Side-chain changes in a nanobody designed against an RsaL-like protein

The target was a bacterial RsaL-like HTH domain-containing protein.

Target sequence: MGKSMGGKSPKLICRTGQEARELRHKFGLNQVDFWGQIEVTQSGGSRYESGRRMPDQVTLLLHLAYGTERQANMLLAHLRQREE

Starting nanobody, numbered sequentially along the chain: DVQLVESGGGLVQPGGSLRLSCAASGRTISDYSMGWFRQAPGKEREFVVAIKPSGTTTDAVSLEGRFTISRDNAKNTVYLQINSLRPEDTAVYYCASTDLVGMLLLRKPQAYDYWGQGTLVTVSS

The two are predicted to dock like this:
Amino acid sequence: MGKSMGGKSPKLICRTGQEARELRHKFGLNQVDFWGQIEVTQSGGSRYESGRRMPDQVTLLLHLAYGTERQANMLLAHLRQREE
Amino acid sequence: DVQLVESGGGLVQPGGSLRLSCAASGRTISDYSMGWFRQAPGKEREFVVAIKPSGTTTDAVSLEGRFTISRDNAKNTVYLQINSLRPEDTAVYYCASTDLVGMLLLRKPQAYDYWGQGTLVTVSS
């Protein structure tokens, strides 16, 4: 649990593989390009989109890579403000 | 409300140069990604070049570096310098704006939420 902004982490743009698939389709990106931005293989990304649980680190990277400037900055500030 | 107004289009001869302008209001351009796209008759809208808030740029490799984006923050205006014009550069050129910053995204029209009306560049054959 984060300690910034009233004790909660910023809401991430993709918490599930389904949400990541929807985002990828919104921008018309293939799996190689979309997942490659965060160093995930096409096959790894395909498994996430098909229901494999995404590690928390993947959800953070998607937020930083594909979020707005504001969304990315809020996550960065949250991570930098944590004291424990 | 955000408005983008392109200007500077016209008829030019092959080998010439042209500078397009995109005057913005409702957004401070230094805080947003700005892009240029073009659409030739019968073709899909095509990415040309973009600039991030950081000042970092990206362009379409197929255009061989002939297209350069720049901005004048004091005038809130973005420019497209087009050199060595060819007949295939004939198109309507569009300025666009987004709060997204991913370089892969900036090449996609779907990433941009505000668009200008376009300015026509015709290169005589």

All structures and binding outcomes described here were computed rather than measured.

In round 1, Leu100Tyr/Lys108Arg, both in the nanobody's CDR3 loop, was predicted to increase affinity. Leu100 had rested against the target's Phe27 and Thr68. Tyrosine kept those contacts, reached Tyr66 and Gly67, and hydrogen-bonded to Lys26. Arg108 lay against the target's Leu29, as lysine had, but also hydrogen-bonded to the backbone of Phe27 and Gly28, a job well suited to its guanidinium group. Either substitution could have supplied the gain, and both were carried forward.

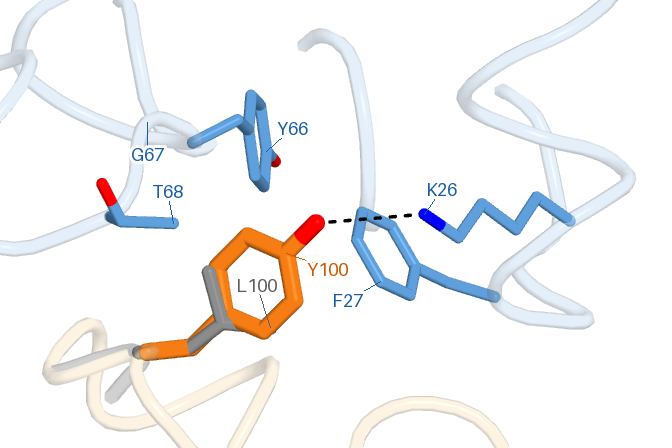
Leu100Tyr beside target residues Lys26, Phe27, Tyr66, Gly67 and Thr68, with the old side chain gray, the new one orange and the target's residues blue. The close-ups each come from a single predicted structure, whose polar contacts are dashed; some don't hold up in repeat predictions, and the text doesn't count them.

In round 2, the binder bearing Tyr100Trp/Val101Lys/Ala111Ile fell far short of the best design so far in predicted binding. No reliable placement on the target emerged, so the new contacts were unknown. Val101 had touched the target's Glu69, and Ala111 its Phe27. All three CDR3 side chains grew, so crowding was one possible cause.

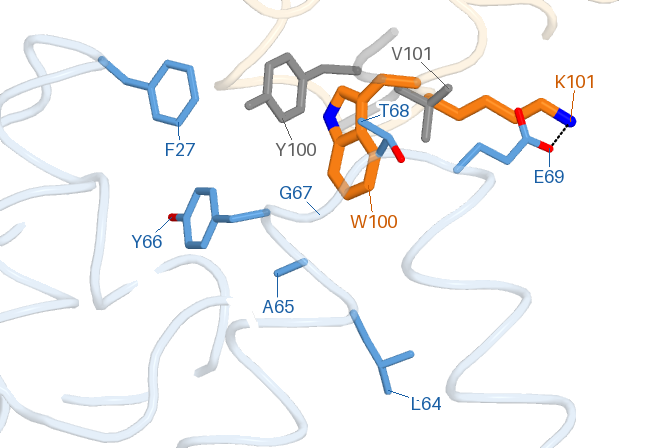
Tyr100Trp/Val101Lys with the target's Phe27 and the stretch from Leu64 to Glu69.

In round 3, the modelled interaction of the Pro53Thr/Val101Ser/Gly102Asn variant gained strength over the best design so far. Ser101 turned valine's nonpolar contact with the target's Glu69 into a hydrogen bond, pairing a hydroxyl with an acidic residue. Gly102 had only grazed the target's Ala65, whereas asparagine hydrogen-bonded to that residue's backbone and to Gln37 while lying against Tyr66. In CDR2, Thr53 lost proline's faint contact with Glu69. The new CDR3 bonds plausibly explained the gain, and all three substitutions were kept.

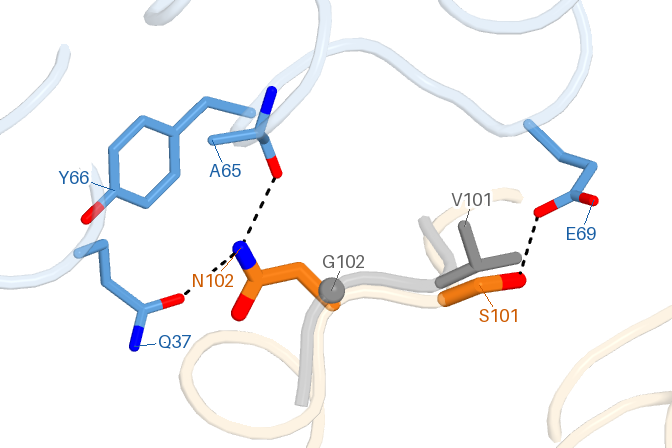
Gly102Asn/Val101Ser with target residues Gln37, Ala65, Tyr66 and Glu69.

In round 4, Tyr100Ile/Ser101Leu/Leu104Lys appeared in the model to leave the binder much worse at binding, with no dependable bound arrangement. The substitutions removed the ring that had spanned the target's Phe27 and Tyr66 to Thr68, and the hydroxyl that had bonded to Glu69. They also put a charge where CDR3's Leu104 had nestled against the target's Leu29, Asp33 and Gln37. Lysine might in principle have paired with Asp33, but nothing showed that it did.

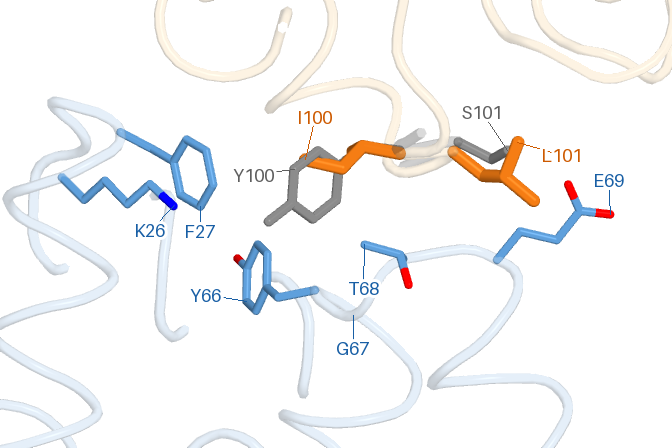
Tyr100Ile/Ser101Leu near the target's Lys26, Phe27 and Tyr66 to Glu69.

In round 5, with Tyr100Gly/Leu104Ile/Arg108Leu, predicted affinity dropped sharply. The model could not settle on a complex. Glycine had no side chain to replace the tyrosine ring, and leucine could not reproduce arginine's hydrogen bonds to the target backbone. These losses seemed likelier causes than the shifted branch point at 104, though they could not be separated.

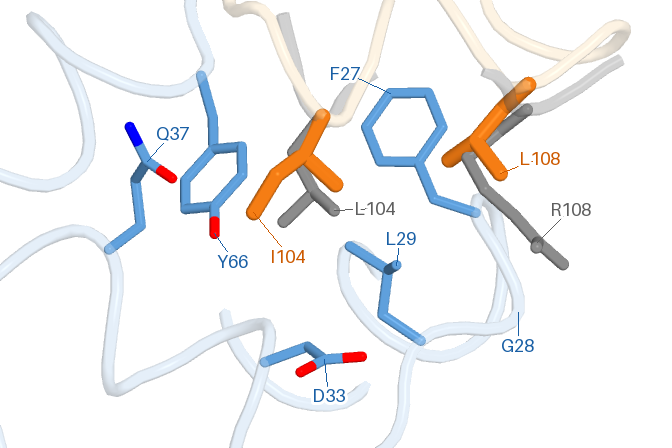
Leu104Ile/Arg108Leu with target residues Phe27, Gly28, Leu29, Asp33, Gln37 and Tyr66.

In round 6, the binder carrying Ser101Asp/Arg108Ile was predicted to underperform the best design so far by a wide margin. Asp101 replaced the hydrogen bond to the target's Glu69 with a nearby negative charge, which probably repelled it. Ile108 touched the target's Phe27 and Leu29 but lacked arginine's bonds to the backbone. Nonpolar contact was apparently too little to offset these changes.

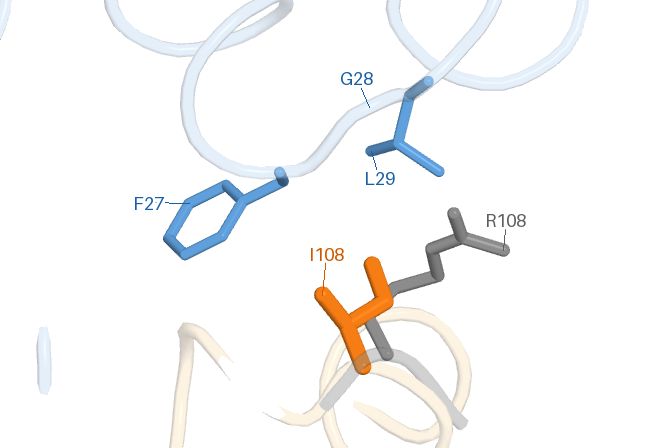
Arg108Ile beside the target's Phe27, Gly28 and Leu29.

In round 7, the computed interaction of the Ser30Gly/Asp99Leu/Ser101Arg variant lost a great deal of strength. Position 30, in CDR1, had no lasting contact with the target before or after. In CDR3, Leu99 preserved aspartate's contact with the target's Thr68 and its backbone-to-backbone hydrogen bond with Glu69. Arg101 even formed a salt bridge to Glu69 in place of serine's hydrogen bond. The contacts did not explain the loss, and an attractive charge pair was evidently no guarantee of improvement.

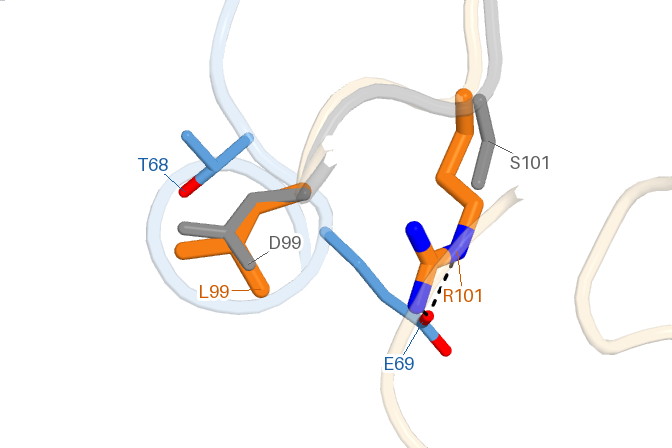
Asp99Leu/Ser101Arg with the target's Thr68 and Glu69.

In round 8, the model suggested that Asp99Thr/Ser101Asp/Leu104Phe made the nanobody a far poorer binder. Thr99 retained the old contacts, while Asp101 again brought like charge close to the target's Glu69. Phe104 touched the target's Leu29 and Asp33 but lost Gln37. The binder's Tyr100 regained its hydrogen bond to Lys26, which had lapsed in the best design so far, yet this apparently could not compensate.

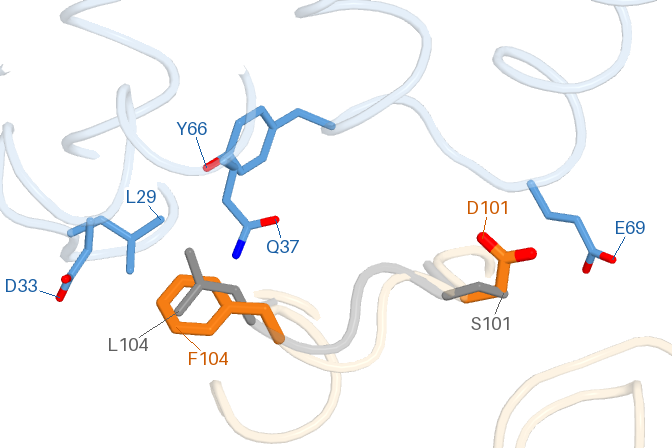
Leu104Phe/Ser101Asp with target residues Leu29, Asp33, Gln37, Tyr66 and Glu69.

In round 9, given Tyr100Asn/Asn102Glu, affinity was expected to fall steeply. No trustworthy pose was found. Asparagine at 100 offered much less surface than tyrosine to the target's Phe27 and Tyr66. Glutamate at 102 lacked the amide hydrogens with which asparagine could donate to the backbone of the target's Ala65. Either change might have unseated the loop.

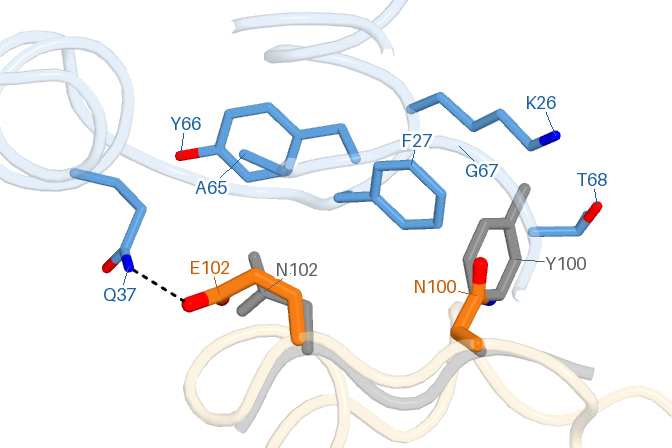
Tyr100Asn/Asn102Glu among the target's Lys26, Phe27, Gln37 and Ala65 to Thr68.

In round 10, the binder with Asp99Leu/Ser101Arg/Arg107Gln trailed far behind the best design so far in the predictions. Leu99 again preserved the contacts with the target's Thr68 and Glu69, and CDR3 position 107 had no persistent contact with either side chain. This time Arg101 leaned against Glu69 without a salt bridge. Taken with round 7, this suggested that a long side chain suited 101 poorly, although the accompanying Leu99 could not be excluded as a cause.

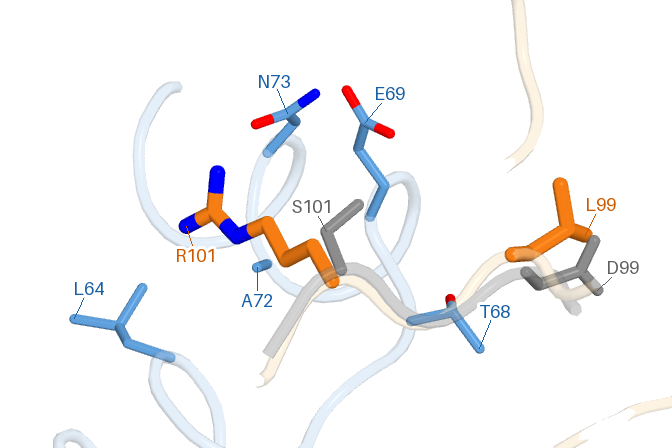
Asp99Leu/Ser101Arg with target residues Leu64, Thr68, Glu69, Ala72 and Asn73.

In round 11, the predicted interaction of the Asp99Phe/Ser101Tyr/Ala111Ile variant was much weaker than that of the best design so far. Phe99 and Ile111 touched the same target residues as their predecessors, while Tyr101 met Glu69 without serine's hydrogen bond. Elsewhere, the binder's Tyr100 bonded to the target's Lys26, and its Gln110 to the backbone of Phe27. The contacts gave no clear explanation, though the added bulk may have fitted poorly.

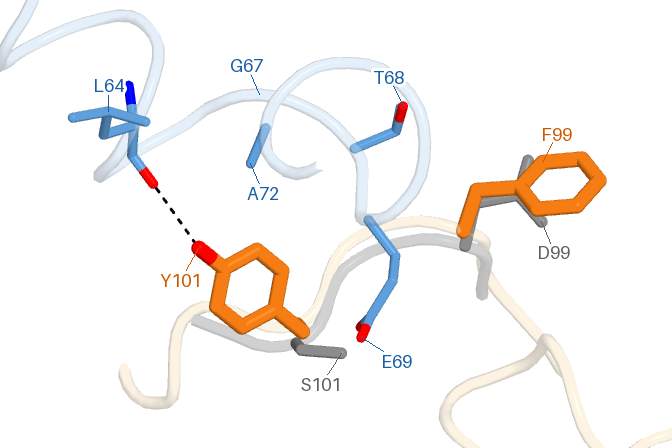
Asp99Phe/Ser101Tyr with target residues Leu64, Gly67, Thr68, Glu69 and Ala72.

In round 12, Ser101Pro/Asn102Phe/Leu105Tyr left the binder, as modelled, far less able to bind. Its position on the target became uncertain. Neither proline nor phenylalanine could supply the side-chain hydrogen bonds that Ser101 and Asn102 had made to the target's Glu69, Gln37 and Ala65. CDR3's Leu105 had made nonpolar contact with the target's Phe27 and Tyr66, where a larger, more polar tyrosine may have been hard to accommodate.

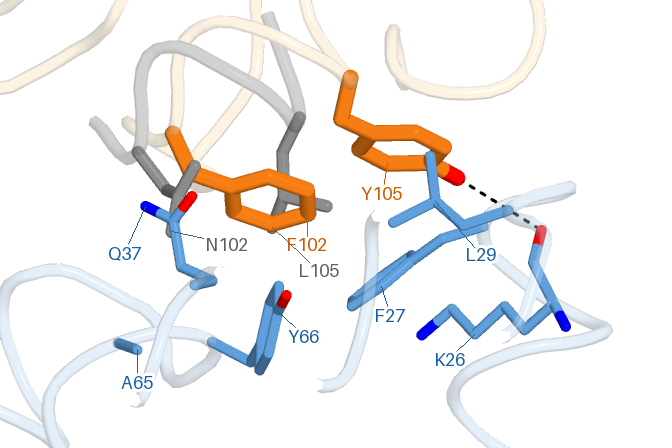
Asn102Phe/Leu105Tyr with target residues Lys26, Phe27, Leu29, Gln37, Ala65 and Tyr66.

In round 13, Asp99Glu/Gln110Arg/Ala111Phe brought a large decrease in predicted affinity. Glu99 kept the old contacts. Gln110 had lain against the target's Phe27, whereas arginine only skimmed Lys26, Phe27 and Gly28. Phe111 still met Phe27, but the binder's Leu105 lost touch with the target's Tyr66, as did Arg108 with Leu29. The larger side chains may have pushed this part of the loop away.

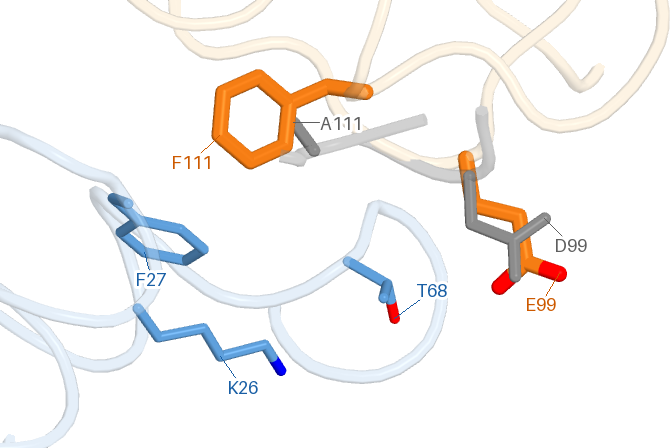
Asp99Glu/Ala111Phe near the target's Lys26, Phe27 and Thr68.

In round 14, the binder bearing Ser101Glu/Leu104Phe was computed to perform far below the best design so far. Phe104 retained leucine's contacts with the target's Leu29, Asp33 and Gln37. Glu101 gave up the hydrogen bond and set its negative charge beside the target's Glu69. As with aspartate, repulsion was the likeliest reading, though a cost from phenylalanine remained possible.

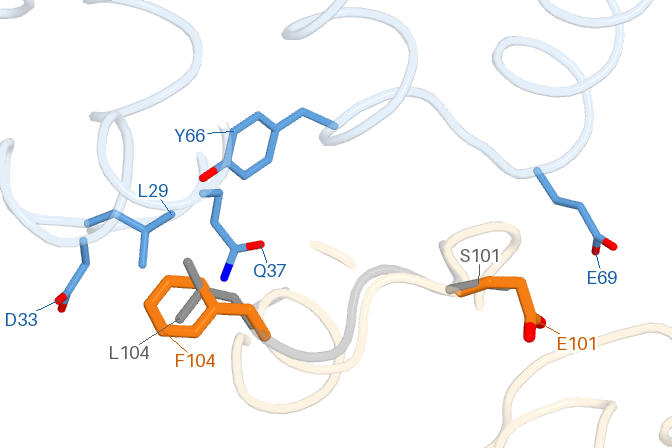
Leu104Phe/Ser101Glu with target residues Leu29, Asp33, Gln37, Tyr66 and Glu69.

In round 15, the modelled interaction of the Asp99Arg/Tyr100Thr/Arg108Phe variant weakened greatly, and no convincing complex was obtained. Arginine reversed the charge beside the target's Thr68. Threonine was probably too small to cover tyrosine's patch, and the phenylalanine ring could not hydrogen-bond to the backbone of the target's Phe27 and Gly28. Both substitutions adopted in round 1 had been lost together.

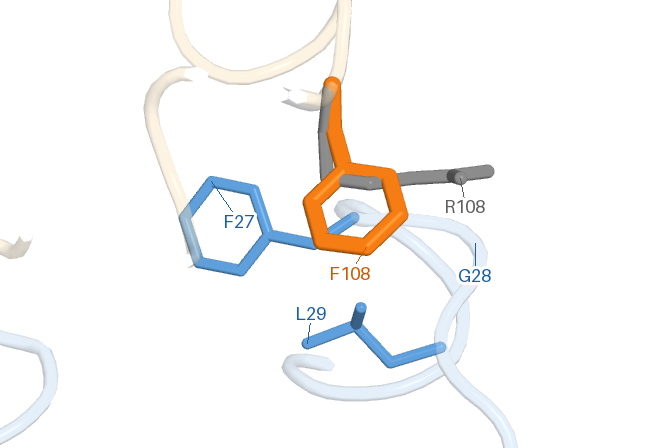
Arg108Phe beside the target's Phe27, Gly28 and Leu29, with the variant laid onto the earlier design's pose.

In round 16, Ile29Val/Thr98Ser/Asp99Leu appeared in the model to improve binding. The binder's positions 29, in CDR1, and 98, in CDR3, had no sustained target contact before or after. Leu99 kept the contact with the target's Thr68 and the backbone bond to Glu69, so these contacts did not explain the gain. Removing a negative charge near Glu69 may have helped, as may a subtle change in loop shape. All three substitutions were kept, and the result pointed to Arg101 as the likelier liability in rounds 7 and 10.

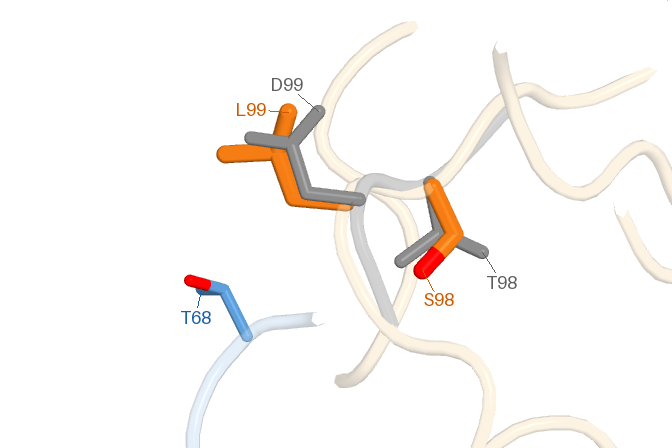
Asp99Leu/Thr98Ser with the target's Thr68.

In round 17, with Leu99Tyr/Ser101Pro/Gln110Asn, affinity was predicted to fall substantially. Tyr99 kept leucine's contacts. Ser101 by now only brushed the target's Glu69, whereas proline pressed against both Thr68 and Glu69. Gln110 had rested against the target's Lys26 and Phe27, and asparagine stayed on Phe27 while hydrogen-bonding to the Lys26 backbone. These added contacts did not account for the loss, but proline may have strained the loop.

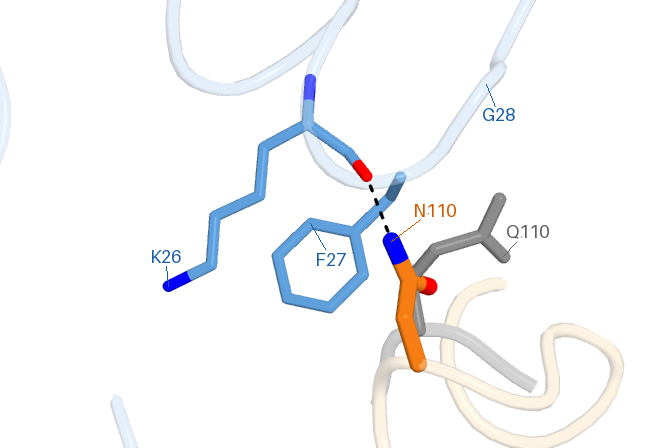
Gln110Asn beside the target's Lys26, Phe27 and Gly28.

The best design overall came from round 16 and carried Ile29Val/Pro53Thr/Thr98Ser/Asp99Leu/Leu100Tyr/Val101Ser/Gly102Asn/Lys108Arg. It was predicted to bind far better than the starting nanobody, with a confidently modelled interface.

Its sequence: DVQLVESGGGLVQPGGSLRLSCAASGRTVSDYSMGWFRQAPGKEREFVVAIKTSGTTTDAVSLEGRFTISRDNAKNTVYLQINSLRPEDTAVYYCASSLYSNMLLLRRPQAYDYWGQGTLVTVSS

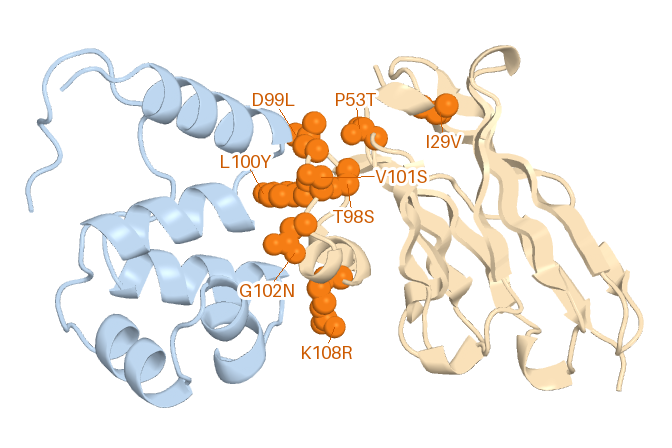
The final complex, with the target pale blue, the binder pale orange and the side chains that differ from the start as orange spheres.

The predictions favored a binder whose CDR3 covered the target's Phe27 and Tyr66 and hydrogen-bonded to the nearby backbone. They favored tyrosine at 100 to span that aromatic patch, asparagine at 102 to bond with Gln37 and Ala65, and arginine at 108 to bond with the backbone of Phe27 and Gly28. Leucines at 104 and 105 supplied nonpolar contact around the target's Leu29 and Phe27, with Gln110 and a small Ala111 also against Phe27. Position 99 held its backbone bond to Glu69 with varied side chains, leucine being the one retained, while 101 did best with a small, neutral serine.

The predictions disfavored acidic, bulky or proline residues at 101, replacement of Tyr100, Asn102 or Leu104, nonpolar residues at 108, and enlargement at 111. Because substitutions always came in groups, these preferences were inferences from recurring patterns, and they were least certain at rarely varied positions such as 105.